Researcher: The target is the RGS domain of bovine regulator of G-protein signaling 4, at a site spanning helices and loops.

Target sequence: SLENLISHECGLAAFKAFLKSEYSEENIDFWISCEEYKKIKSPSKLSPKAKKIYNEFISVQATKEVNLDSCTREETSRNMLEPTITCFDEAQRKIFNLMEKDSYRRFLKSRFYLDLV

Starting 71-residue minibinder: NPDLDRLIRLIERSPDDRYYRYYEQYQERAGDGDPDDALEWFARKVLRVASDHDDAALAEAARAVLDELRA

Backbone model:
């Protein structure tokens, strides 16, 4: 499964390299940033980090904009007013599903995966 | 949309099949959400890749789609 693949350092690296070859590495980078965000223990660090993730991946003018529907993007934007530890969970889930549905199956047929096994 | 039609024709002639895969992702996203947001994402993706590979015709076509969305 995709979850199992990216739980391993080598699997994650191979999958990210594949996504780079398809110009879609923003998806896995966003996912990783969200995992790191959820590990933040200090309340004073939540808002700055949330806004950094939003500006890098979610904003319409973001350099690494991920492919989200307008509803999820608007909800995430509203969450930036008072960011919580869960404010990216819906967006993260949708991006994971996008990668699993689309990119993961092609990855399994690619030399990135075949060289790994 | 004549700008989109031109972009699709250029993609179909391109030896790089990645552009067509981005088009398929756009179609799926447009079916599940806001079609204009999906189209913008698609055109920006094509512009980025075409610019990196010096494909001026594809880049110009992608830019035209983006310019129309801003109007």
């Amino acid at each position: 499964s995709l979850e199992n693949l990216i739980s391993h350092e080598c699997g994650l690296a191979a999958f990210k390299a594949f996504l780079k070859s398809e110009y879609s590495e923003e998806n896995i980078d966003f996912w990783i940033s969200c995992e790191e965000y959820k590990k933040i223990k200090s309340p004073s660090k939540l808002s700055p980090k949330a806004k950094k993730i939003y500006n890098e991946f979610i904003s319409v003018q973001a350099t690494k904009e991920v492919n989200l529907d307008s509803c999820t993007r608007e909800e995430t934007s509203r969450n930036m007013l008072e960011p919580t530890i869960t404010c990216f969970d819906e967006a993260q889930r949708k991006i994971f599903n996008l990668m699993e549905k689309d990119s993961y199956r092609r990855f399994l047929k690619s030399r990135f995966y075949l060289d790994l096994v | 949309n004549p700008d989109l039609d031109r972009l699709i024709r250029l993609i179909e002639r391109s030896p790089d099949d990645r552009y067509y895969r981005y088009y398929e992702q756009y179609q799926e996203r447009a079916g599940d959400g806001d079609p204009d947001d999906a189209l913008e994402w698609f055109a920006r993706k094509v512009l980025r890749v075409a610019s990196d590979h010096d494909d001026a015709a594809l880049a110009e076509a992608a830019r035209a789609v983006l310019d129309e969305l801003r109007a």

Modeller: All structures and binding effects here come from computation, not measurement.

Researcher: What does D34N/W41F do, in a binder loop and helix 3?

Modeller: The starting design has no reliable pose, so its contacts are unknown. Predicted binding is about unchanged, and the placement stays uncertain.

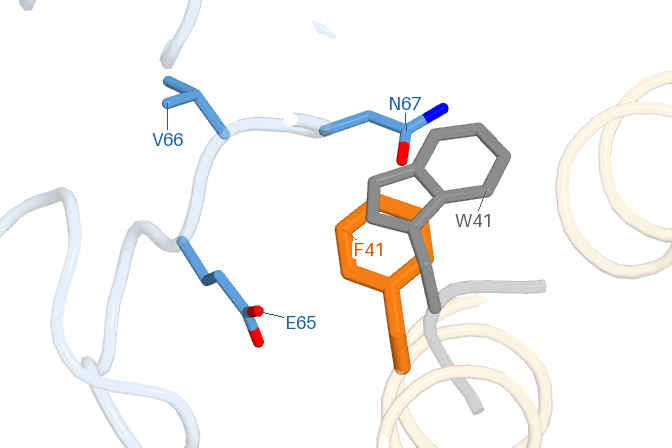
W41F with target E65, V66 and N67; close-ups show old side chains gray, new ones orange and target residues blue. Dashes in these pictures mark polar contacts in a single prediction; a bond that most other predictions lack is treated as absent in the text.

Researcher: And W41R/D52N, both in helix 3?

Modeller: The predicted effect is neutral, again without a settled pose. The start remains the parent, the best design so far.

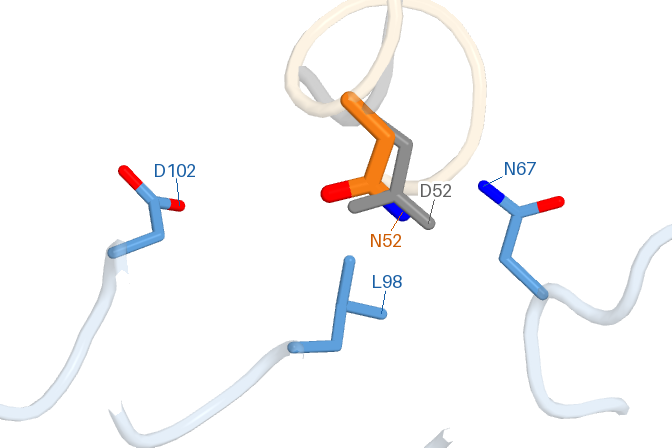
D52N with target N67, L98 and D102, the old binder laid onto the new pose.

Researcher: What about W41H/K45R/H53Y, along that helix?

Modeller: This candidate is predicted to impair binding slightly and is dropped. There are no dependable contacts to explain why.

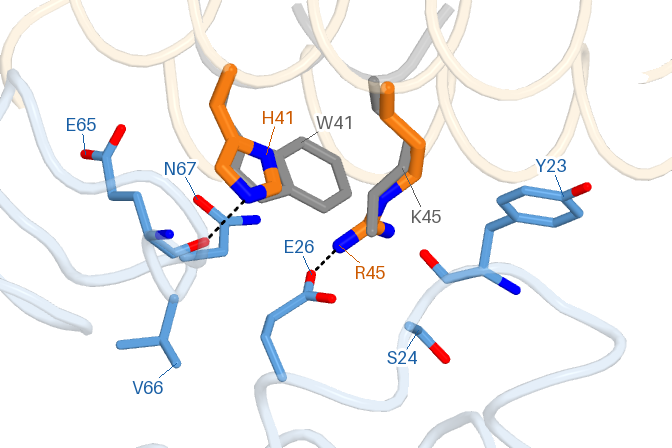
K45R/W41H with target Y23, E26, E65 and N67.

Researcher: D34S/E40S removes two acids, from the loop and helix 3. What follows?

Modeller: The modelled interface improves, making this the parent. A pose emerges in which S34 hydrogen-bonds to target R73 and S40 grazes target Q61. Shedding negative charge may suit this acid-rich site, though neither change is isolated.

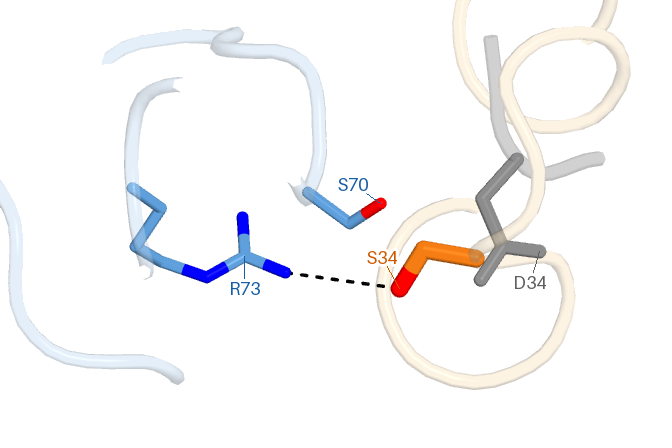
D34S with target S70 and R73.

Researcher: What about Y22H/Q25L/V49I?

Modeller: In helix 2, Y22 hydrogen-bonds to the backbone of target E22, and Q25 brushes target N67 and D102. In helix 3, V49 rests against target Y23. With the changes, the modelled interaction gets much stronger, and all three are kept. H22 bonds to the backbones of both target E22 and Y23, L25 adds a light touch on target L98, and I49 retains the packing. Extra backbone bonding and more nonpolar surface plausibly contribute.

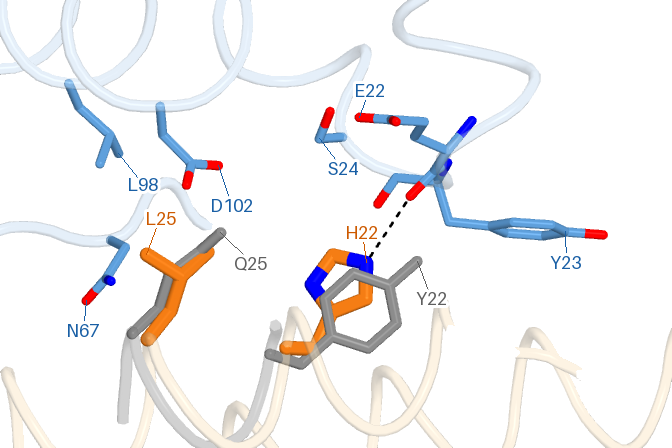
Y22H/Q25L with target E22, Y23, N67, L98 and D102.

Researcher: How do aromatics fare in helix 2, with R21W/R29Y?

Modeller: R21 forms a salt bridge with target E22 and R29 with target E65, though they lie near the like-charged target R106 and R73, respectively. The predicted effect is negative, so the parent stays. W21 still packs, and Y29 hydrogen-bonds to target E65 and R73, but both bridges vanish, as does binder R44's packing against target Q61. The charge pairs may outweigh the nearby repulsion.

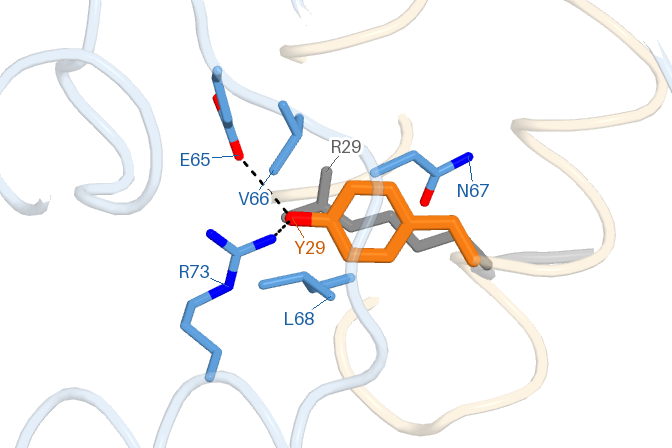
R29Y with target E65, N67 and R73.

Researcher: And G31R/R48Q/H53E/A71Q?

Modeller: G31 in helix 2 and the terminal A71 make no lasting target contact. R48 and H53 in helix 3 lie against target Y23, and R48 pairs with target E25. The set is predicted to improve binding and carries forward. Q48 keeps the packing without the salt bridge, while the other three have no steady partner. These contacts don't explain the gain.

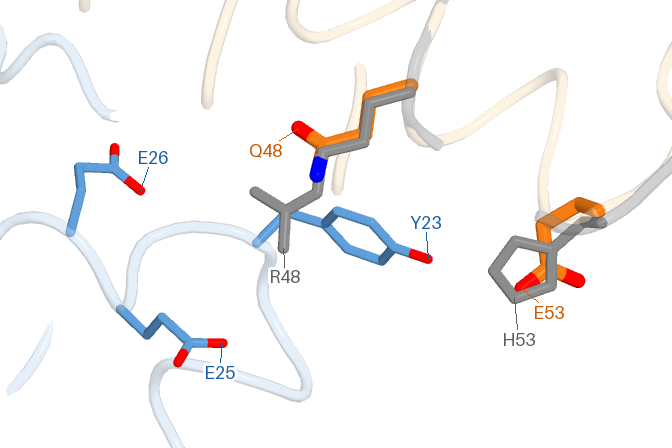
R48Q/H53E with target Y23, E25 and E26.

Researcher: What comes of L4K/D32S/D52N/D54G?

Modeller: L4 in helix 1 and loop residue D54 are off the interface. D32 in helix 2 meets target D69, and D52 packs and hydrogen-bonds with target Y23. The candidate is predicted to be harmless but no better, and isn't kept. N52 preserves both contacts, while S32 only skims target D69 and S70. New hydrogen bonds from binder L25, S40 and E53 may offset that looser fit.

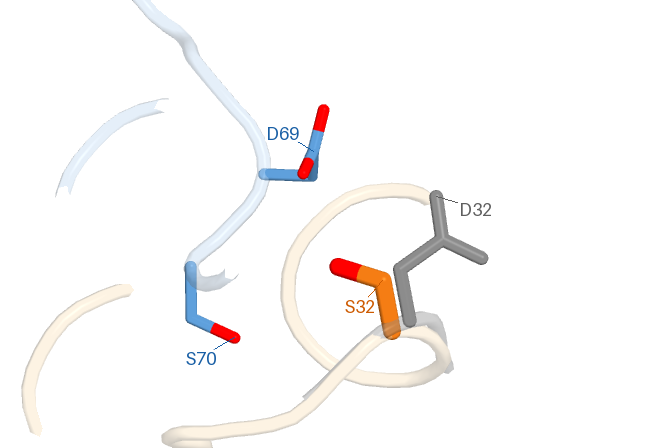
D32S with target D69 and S70.

Researcher: Suppose the change is S34D/D37E?

Modeller: In this parent, S34 lightly touches target S70, and D37 in helix 3 leans on target V60. The modelled interface probably deteriorates, so the pair is dropped. Yet D34 gains a backbone hydrogen bond to target S70, and E37 bonds to target S70 and pairs with target R73. Restoring an acid to the loop might cost more than these supply.

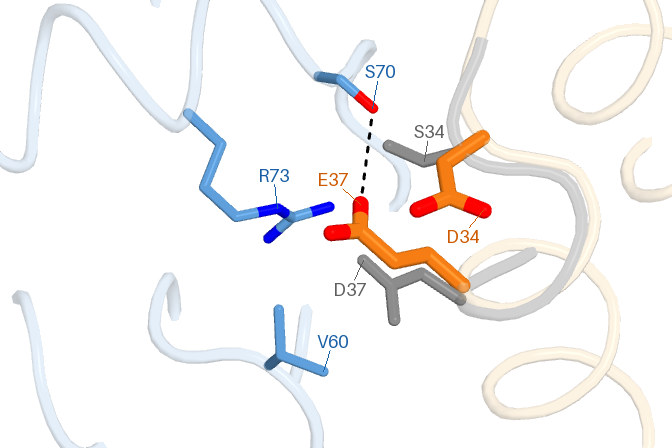
D37E/S34D with target V60, S70 and R73.

Researcher: And A50G/D52N, in helix 3?

Modeller: A50 has no steady target partner, while D52 bonds to and packs against target Y23. This is predicted to be slightly helpful and becomes the parent. N52 keeps only the packing, and binder E53 now packs and hydrogen-bonds with that tyrosine. A small local adjustment may be responsible, though earlier candidates containing D52N brought no gain.

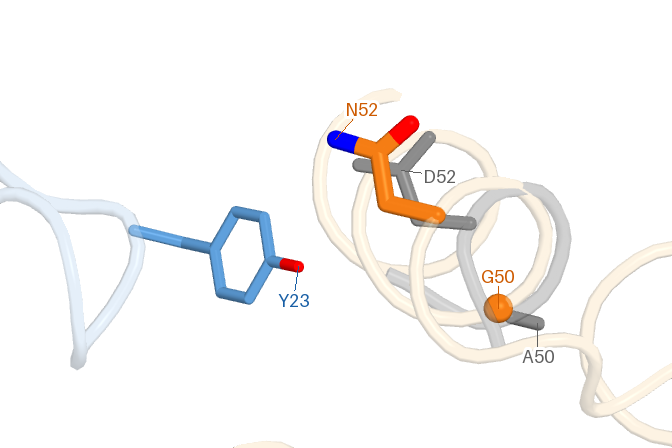
D52N/A50G with target Y23.

Researcher: What does H22F/S40Y do?

Modeller: H22 packs against target Y23 and bonds to its backbone, and S40 just reaches target Q61. The modelled interaction gets weaker, and neither change is kept. Both new rings pack, but F22's side chain cannot hydrogen-bond, and contacts shift at binder R18 and D32. The lost histidine bond is a plausible cause, as is the bulk of Y40.

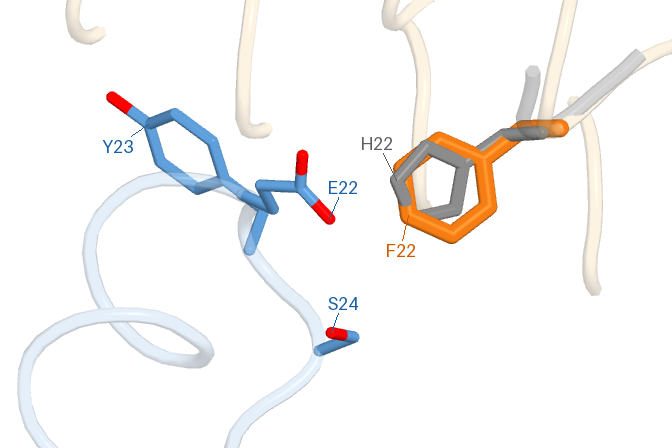
H22F with target E22, Y23 and S24.

Researcher: How about E12L/D37E?

Modeller: E12 in helix 1 is off the interface, and D37 contacts target V60. Predicted binding holds level, leaving the parent in place. E37 adds a salt bridge to target R73, and binder E28 one to target K101, but binder D32 loses its hydrogen bonds to target S70. Gains and losses may cancel.

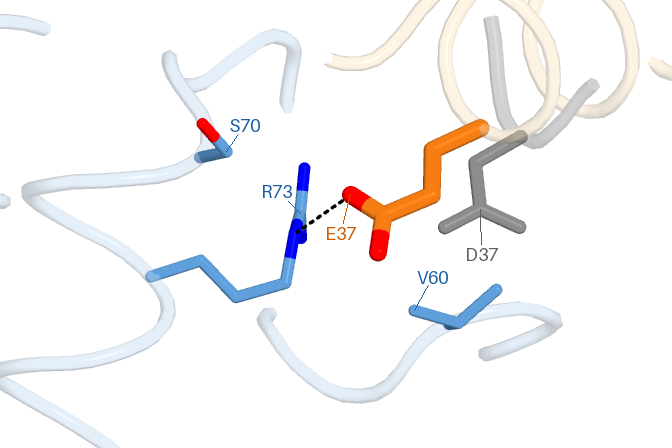
D37E with target V60, S70 and R73.

Researcher: And D37E/V46A?

Modeller: D37 again starts against target V60, while V46, also in helix 3, has no stable target contact. The predicted effect is strongly negative, and the candidate is discarded. E37 keeps its packing without a salt bridge, and binder R18, H22 and D32 each lose a contact. Since D37E was tolerated alongside E12L, suspicion falls on V46A, which may weaken the binder's internal packing.

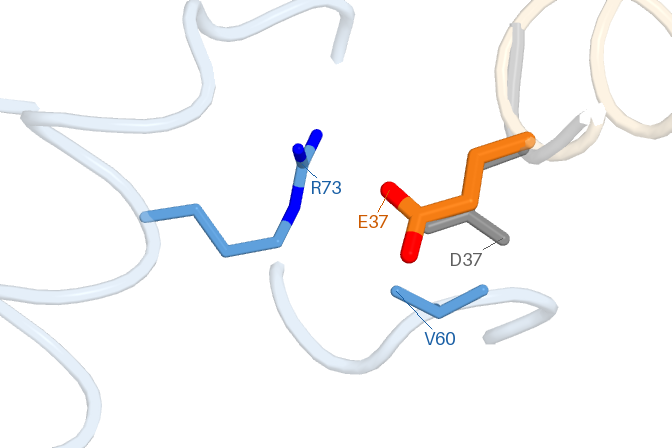
D37E with target V60 and R73.

Researcher: What about Q48K/N52H?

Modeller: Both old residues sit against target Y23. The modelled interaction is about as strong as before, so the parent stands. K48 trades that packing for a salt bridge with target E25, and H52 adds a hydrogen bond to the tyrosine. These positions seem to accept several polar side chains.

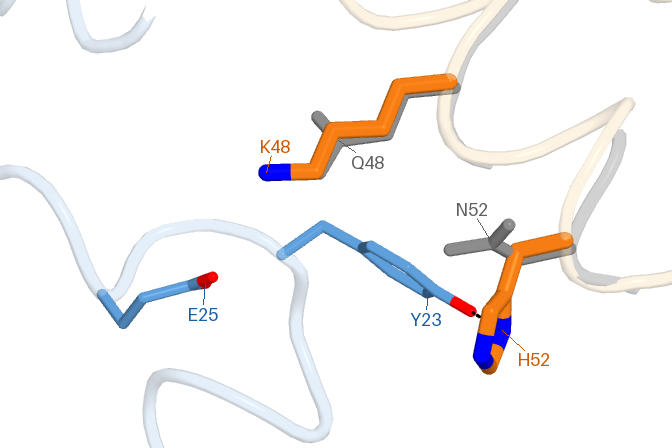
Q48K/N52H with target Y23 and E25.

Researcher: And R18L/D32H/N52L?

Modeller: R18 in helix 2 bonds to the backbone of target S21 and lies along target E22 and Y23. D32 touches target D69 and hydrogen-bonds to target S70, and N52 contacts target Y23. The candidate is predicted to be very harmful and is set aside. Both leucines still pack, but L18 loses the backbone bond and H32 disengages. Losing polar anchors on two patches at once may explain the drop.

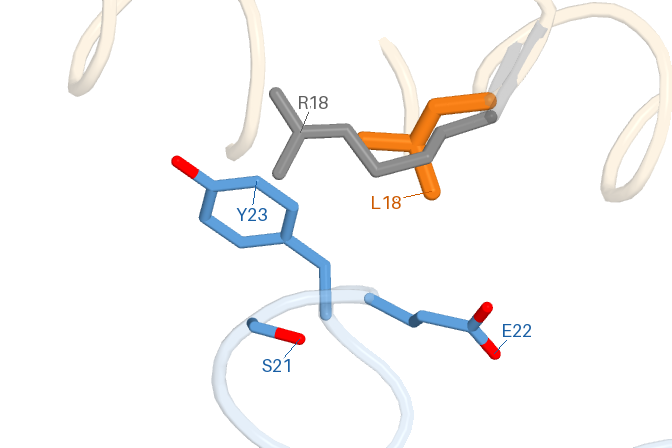
R18L with target S21, E22 and Y23.

Researcher: Which design comes out best?

Modeller: The one combining D34S/E40S, Y22H/Q25L/V49I, G31R/R48Q/H53E/A71Q and A50G/D52N. It has a confidently modelled interface and is predicted to bind far better than the start.

Its sequence: NPDLDRLIRLIERSPDDRYYRHYELYQERARDGSPDDALSWFARKVLQIGSNEDDAALAEAARAVLDELRQ

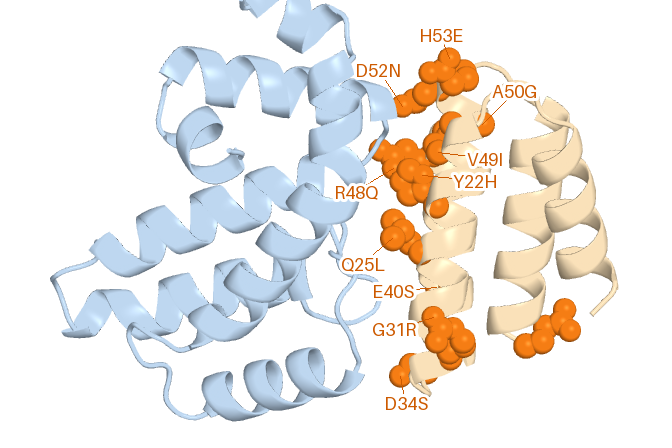
The final complex, with the target pale blue, the binder pale orange and side chains that differ from the start as orange spheres.

Researcher: What does this target want from a binder?

Modeller: The predictions favor surrounding target Y23 with binder R18, H22, Q48, I49, N52 and E53, aliphatic at 49 and polar elsewhere. Hydrogen-bond donors at binder 18, 22 and 45 hold the nearby target backbone. Basic R29 and R44 pair with target E65, and K45 with target E26. Binder W41 lays an aromatic ring against target E65 and N67, D37 meets target V60, and the short, polar D32 bonds to target S70.

They also favor small, neutral side chains at binder 34 and 40. They argue against replacing R18, R21, H22 or R29 with hydrophobic or bulky aromatic residues, enlarging D32, or shrinking V46, although each warning comes from combined changes. An added salt bridge is no guarantee of better predicted binding.